Engineer: Which surface of the target does the binder cover?

Analyst: The target is the UPF0260 protein CCNA_03385 from Caulobacter vibrioides. An 85-residue minibinder pairs a short strand with an acidic strand edge on it and lays helices across a patch of helices and loops. All structures and binding effects here are computed, not measured.

Engineer: The target sequence is: MTPRKPFWQTKTLAEMTVPEWESLCDGCGLCCLVRFEDEDTGEIIPTRVHCQLFDERLCRCKDYPNRKKTVPDCIKLTPYNIEDLEWMPPSCAYRRLHEGKDLPLWHPLVTGDPESTHKAGVSIRNQTVSELSFKDAEDAMDFVATDLMRDRGDDLYEPEEG

The starting binder is: RLRRVGPMSPRRRERGMINFVTNQYRQARARSPDLSDEELIRLLLDAIVRQEIGFQGGKLSAEEVARFRALVLATLRRAAREDRQ

Rate the binder mutant with p.Arg3Ile, p.Asn23Asp and p.Gly54Ala as positive, negative or null for affinity.

Analyst: Negative, the predictions say. In the starting binder, Arg3 forms a backbone hydrogen bond and a salt bridge with target Glu37, Asn23 rests on target His98, and Gly54 grazes target Val18. The mutant cannot be placed reliably, so its contacts are unknown. Losing a positive charge beside an acidic strand may hurt, but no substitution is isolated. The parent sequence, meaning the best design so far, stays unchanged.

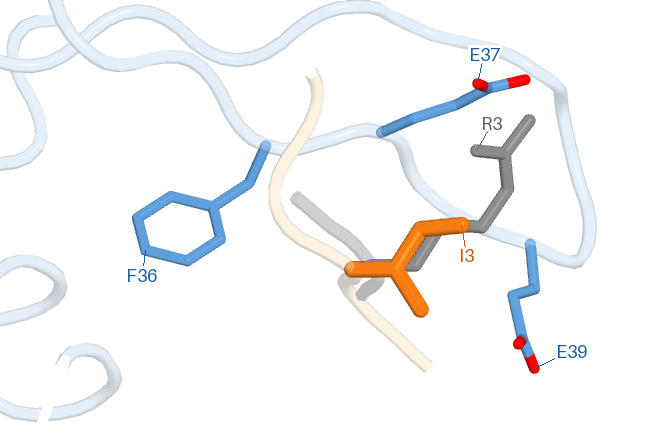
Binder substitution p.Arg3Ile, with the old side chain gray, the new one orange, and target Phe36, Glu37 and Glu39 blue. Each close-up shows one of several predicted models, with close polar atoms joined by dashes; only those that persist from model to model count as bonds in the text.

Engineer: What happens to affinity when p.Phe55Met is introduced?

Analyst: Predicted affinity rises. On the binder's second helix, Phe55 lies against target Val18, Trp21, Thr78 and Pro79, whereas methionine keeps only Trp21 and Pro79. Elsewhere, binder Arg13 gains contact with target Tyr80, and binder Ala47 with target Glu15. A flexible hydrophobic chain may let the helices settle better than a rigid ring does. Met55 joins the parent sequence.

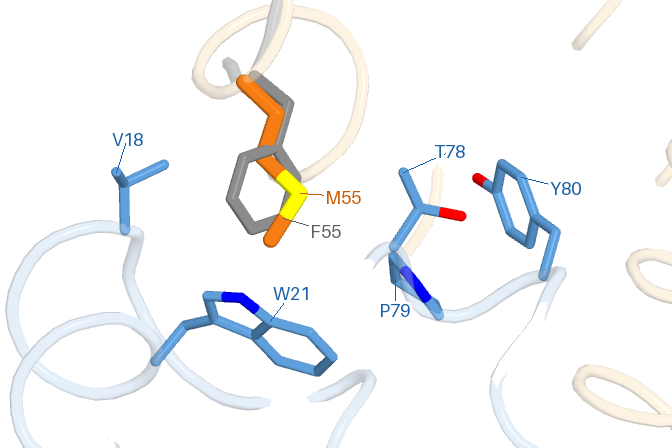
Binder p.Phe55Met with target Val18, Trp21, Thr78 and Pro79.

Engineer: With p.Gln24Thr, p.Glu52Tyr and p.Phe68Tyr, does the binder become less sticky?

Analyst: Yes, it is modelled as less sticky, so these are dropped. Gln24, on the binder's first helix, hydrogen-bonds to target Thr12 and the backbone of Leu13 and Ala14. The shorter threonine merely touches Ala14. Binder position 52 loses its hydrogen bond to target Tyr80, while position 68 gains one. The lost glutamine network is a plausible cause, though the effects cannot be separated.

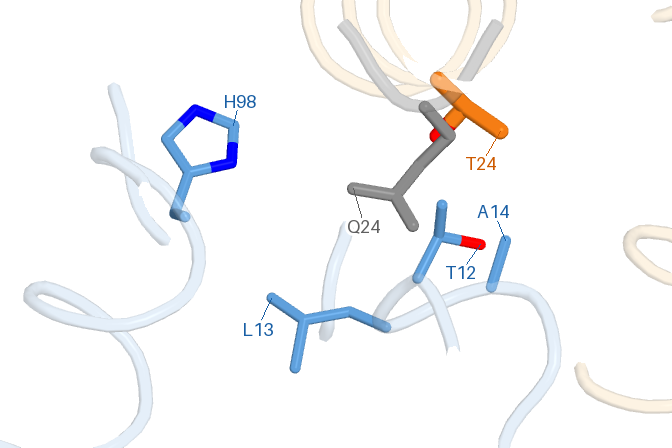
Binder p.Gln24Thr with target Thr12, Leu13 and Ala14.

Engineer: I need a binder at least as good as the parent sequence. Does p.Leu2Tyr clear that bar?

Analyst: Yes, it is predicted to match it. Leu2, on the binder's strand, contacts target Asp38 and Met141, and tyrosine adds Phe36 and Ile45. Other contacts disappear, including binder Arg13 against target Tyr80, which may offset the larger ring's reach. Leu2 stays.

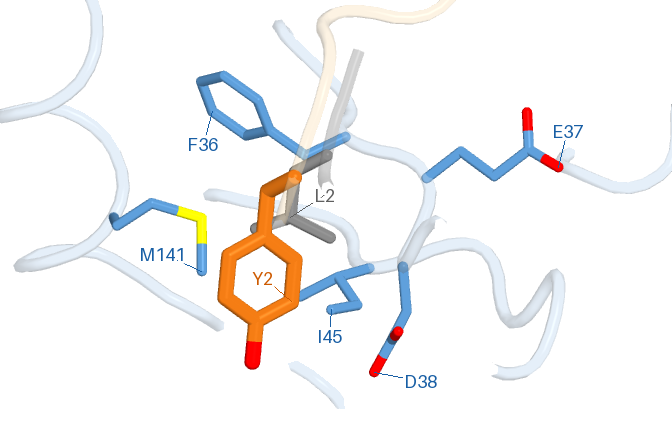
Binder p.Leu2Tyr with target Phe36, Asp38, Ile45 and Met141.

Engineer: Quick question: does p.Gly6Phe make it bind better?

Analyst: No, it is expected to bind worse. Gly6, in the loop after the binder's strand, only brushes target Ile75. Phenylalanine leans on target Asp73, while binder Pro7 shifts from that residue to target Ile75 and Trp87. A carboxylate is a poor partner for an oily ring, and the loop may need glycine's flexibility. Gly6 is kept.

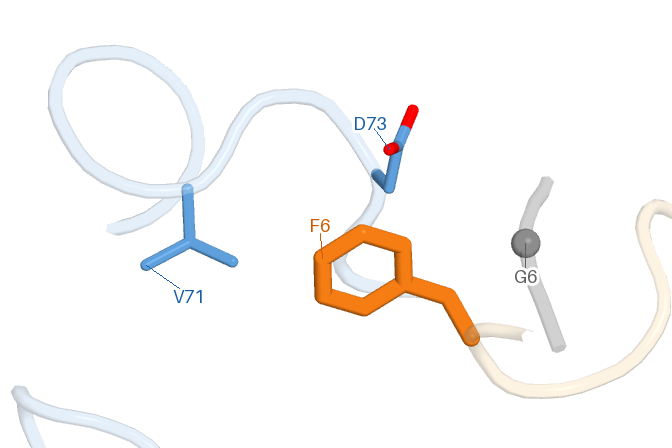
Binder p.Gly6Phe with target Val71 and Asp73.

Engineer: What's the binding verdict on p.Ile48Ala?

Analyst: Unfavorable: weaker predicted binding. Ile48, on the binder's second helix, sits against target Ala14. Alanine meets target Tyr80 instead, and binder Phe20 loses contact with target Leu13. A lone methyl group may be too small to support the surrounding packing. The parent sequence stands.

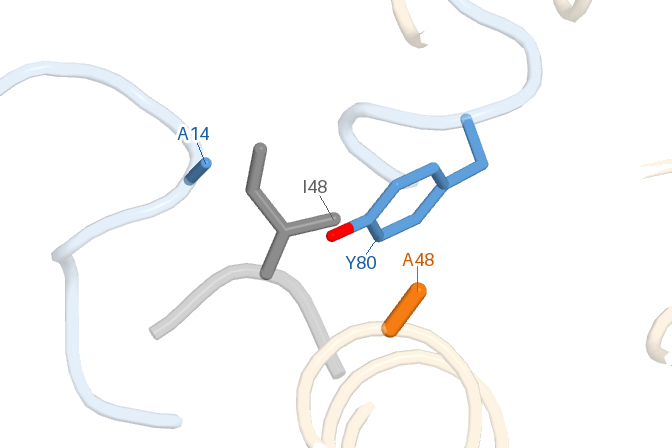
Binder p.Ile48Ala with target Ala14 and Tyr80.

Engineer: Is p.Arg1His positive, negative or null for affinity?

Analyst: Null, by prediction. Either residue at the binder's tip touches target Glu39 and makes a backbone-to-backbone hydrogen bond with it. That bond needs no particular side chain, which probably explains the tolerance. Arg1 remains.

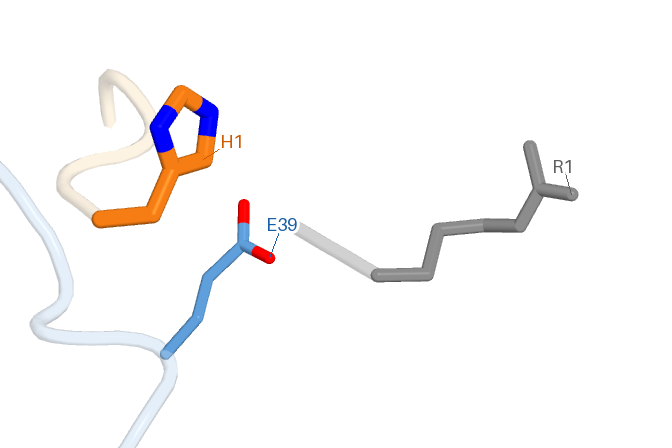
Binder p.Arg1His with target Glu39, the old binder laid onto the new pose.

Engineer: What happens to affinity with p.Arg42Glu, p.Ile48Val and p.Arg77Glu together?

Analyst: Computed affinity rises, and this mutant becomes the parent sequence. Binder positions 42 and 77, on the second and third helices, have no lasting target contact before or after. Valine at 48 only skims target Ala14, though unlike alanine it keeps a branched hydrophobic side chain. The contacts don't explain the gain, and no single substitution can take the credit.

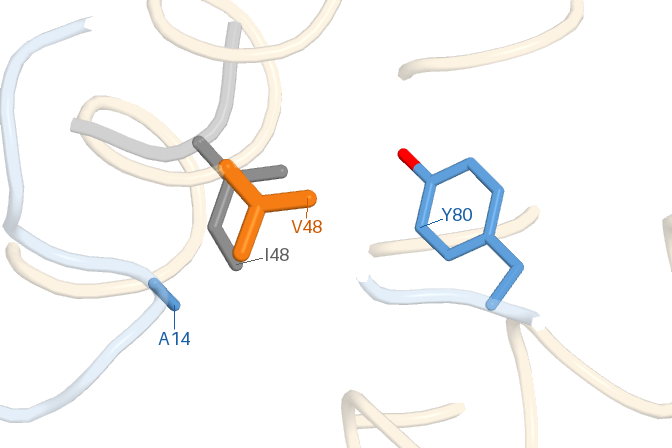
Binder p.Ile48Val with target Ala14 and Tyr80.

Engineer: Does the binder get less sticky with p.Ala28Arg, p.Gly57Lys and p.Leu71Glu?

Analyst: No, it is predicted to get stickier. Ala28, on the binder's first helix, hardly reaches target Thr12. Arginine lies along that threonine and forms a salt bridge with target Glu15, which binder Leu43 now touches too. Binder positions 57 and 71 make no stable target contact in either form. The new charge pair may drive the gain, even as binder Val5 loses its backbone bond to target Arg35, but it is not tested alone. All three substitutions carry forward.

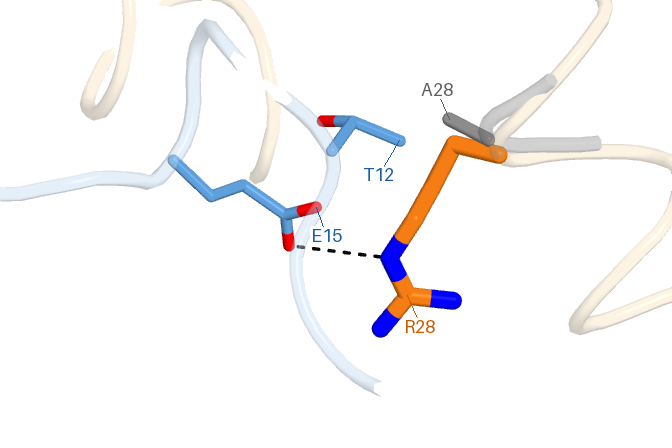
Binder p.Ala28Arg with target Thr12 and Glu15.

Engineer: Is the mutant with p.Asn23Thr, p.Leu43His and p.Gln51Ser at least as good as the parent sequence?

Analyst: No, its modelled binding falls short, so it is set aside. Gln51, on the binder's second helix, hydrogen-bonds to the backbone of target Leu13 and Met16, and serine reaches neither. Binder position 23 likewise loses its bond to the backbone of target His98. Binder His43 adds a hydrogen bond to target Glu15, apparently too little to make up for the missing amides.

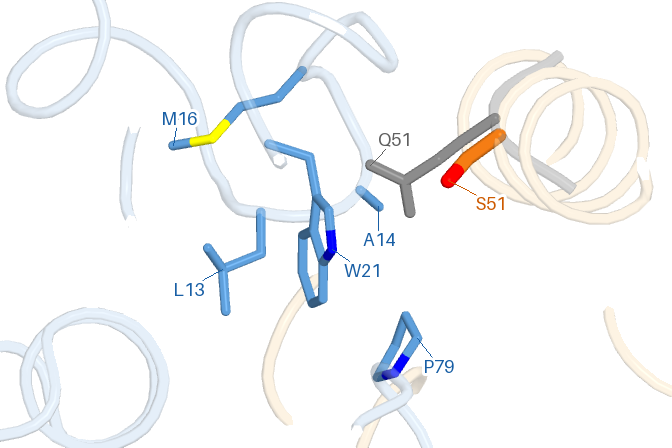
Binder p.Gln51Ser with target Leu13, Ala14 and Met16.

Engineer: Does p.Tyr25Trp improve binding?

Analyst: No, predicted binding stays about the same. Neither ring at this position on the binder's first helix holds a target contact, so the extra bulk presumably has nothing to grip. Tyr25 is retained.

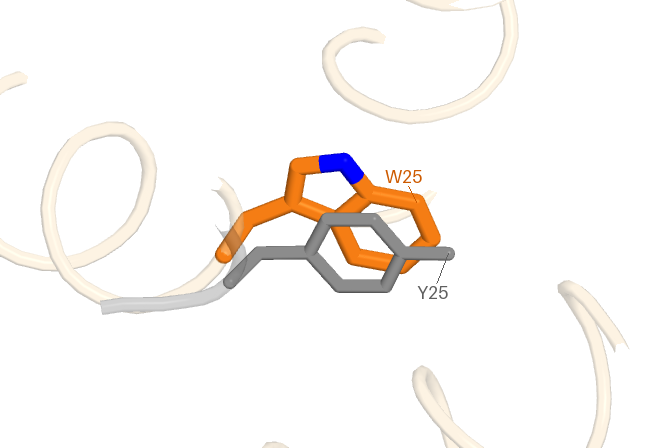
Binder p.Tyr25Trp, with no target residue close enough to draw.

Engineer: What's the verdict on p.Arg31Gln?

Analyst: Indifferent: no real change in computed binding. Arg31, also on the binder's first helix, hydrogen-bonds to the backbone of target Lys11, while glutamine just grazes target Thr10 and Thr12. That bond may be dispensable, or the return of binder Val5's backbone bond to target Arg35 may compensate. The parent sequence keeps Arg31.

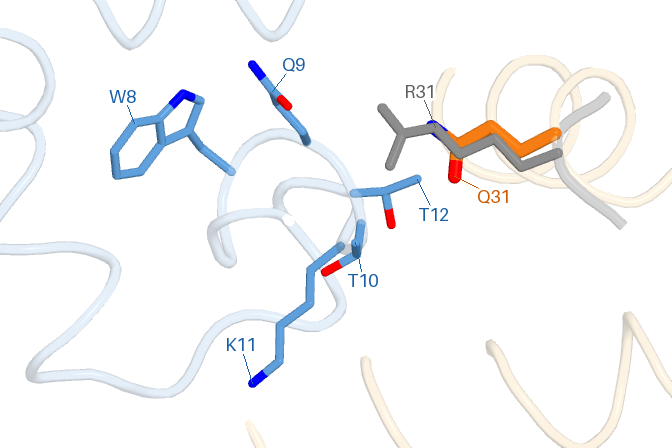
Binder p.Arg31Gln with target Thr10, Lys11 and Thr12.

Engineer: Rate p.Arg3Ile, p.Gly6Ile and p.Gln51Leu together for affinity.

Analyst: Negative, according to the predictions. Binder Arg3 has a backbone bond to target Glu37 and a salt bridge with Glu39. Isoleucine instead sits among target Ile75, Leu77 and Trp87, as the binder's strand leaves the acidic edge. Binder position 6 makes only glancing contact either way. Binder Leu51 still touches target Ala14, but its side chain cannot make glutamine's hydrogen bonds. Either the displaced strand or those lost bonds could be responsible, and nothing carries forward.

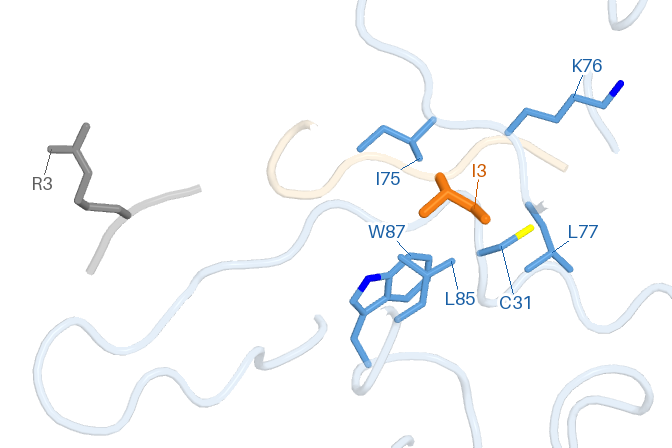
Binder p.Arg3Ile with target Ile75, Leu77 and Trp87, the old binder laid onto the new pose.

Engineer: What happens to affinity with p.Gln27Arg, p.Val48Thr and p.Phe68Val?

Analyst: Predicted affinity falls sharply. In the parent sequence, Gln27 hydrogen-bonds to the backbone of target Leu97 and His98, Val48 lightly touches target Ala14 and Tyr80, and Phe68 rests against that same tyrosine. The mutant has no trustworthy bound arrangement, so new contacts cannot be read. Replacing the amide, making position 48 polar and removing an aromatic ring could each contribute. None is kept.

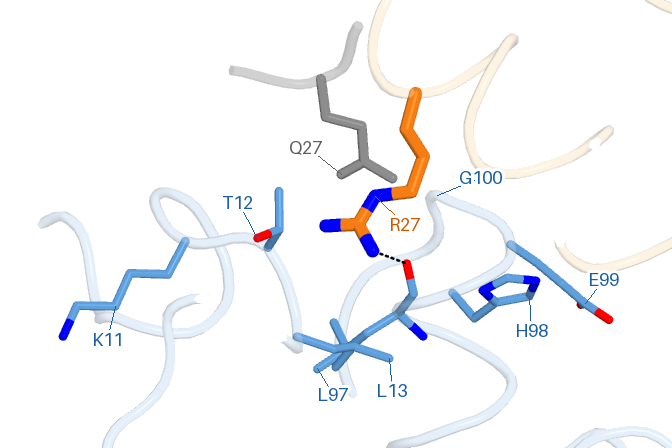
Binder p.Gln27Arg with target Leu97, His98 and neighboring residues.

Engineer: Which design comes out best overall?

Analyst: The one carrying p.Ala28Arg, p.Arg42Glu, p.Ile48Val, p.Phe55Met, p.Gly57Lys, p.Leu71Glu and p.Arg77Glu. It is predicted to bind far better than the start, with a confidently modelled interface. Its sequence is: RLRRVGPMSPRRRERGMINFVTNQYRQRRARSPDLSDEELIELLLDAVVRQEIGMQKGKLSAEEVARFRAEVLATLERAAREDRQ

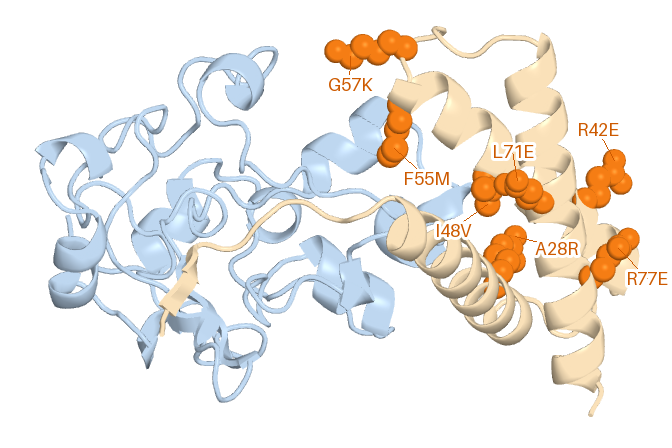
The final complex, with the target pale blue, the binder pale orange, and side chains that differ from the start as orange spheres.

Engineer: So what does this target want from a binder?

Analyst: The predictions favor amide side chains that reach its exposed backbone: binder Gln24 and Gln51 at the target stretch from Leu13 to Met16, and binder Asn23 and Gln27 around target His98. Arginine also appears to suit binder position 3, beside the acidic strand, and position 28, beside target Glu15. The evidence for all of these comes from combined substitutions.

Binder Met17, Phe20, Glu52 and Phe68 gather around target Tyr80. Single substitutions favor methionine over phenylalanine at binder position 55, against target Trp21 and Pro79, and glycine over phenylalanine at binder position 6. Binder position 48 does best with a branched hydrophobic residue, isoleucine or valine.

Larger rings at binder positions 2 and 25 bring no predicted gain. The favored designs avoid trading away the amides, putting hydrophobic residues at positions 3 and 6, and making position 48 tiny or polar.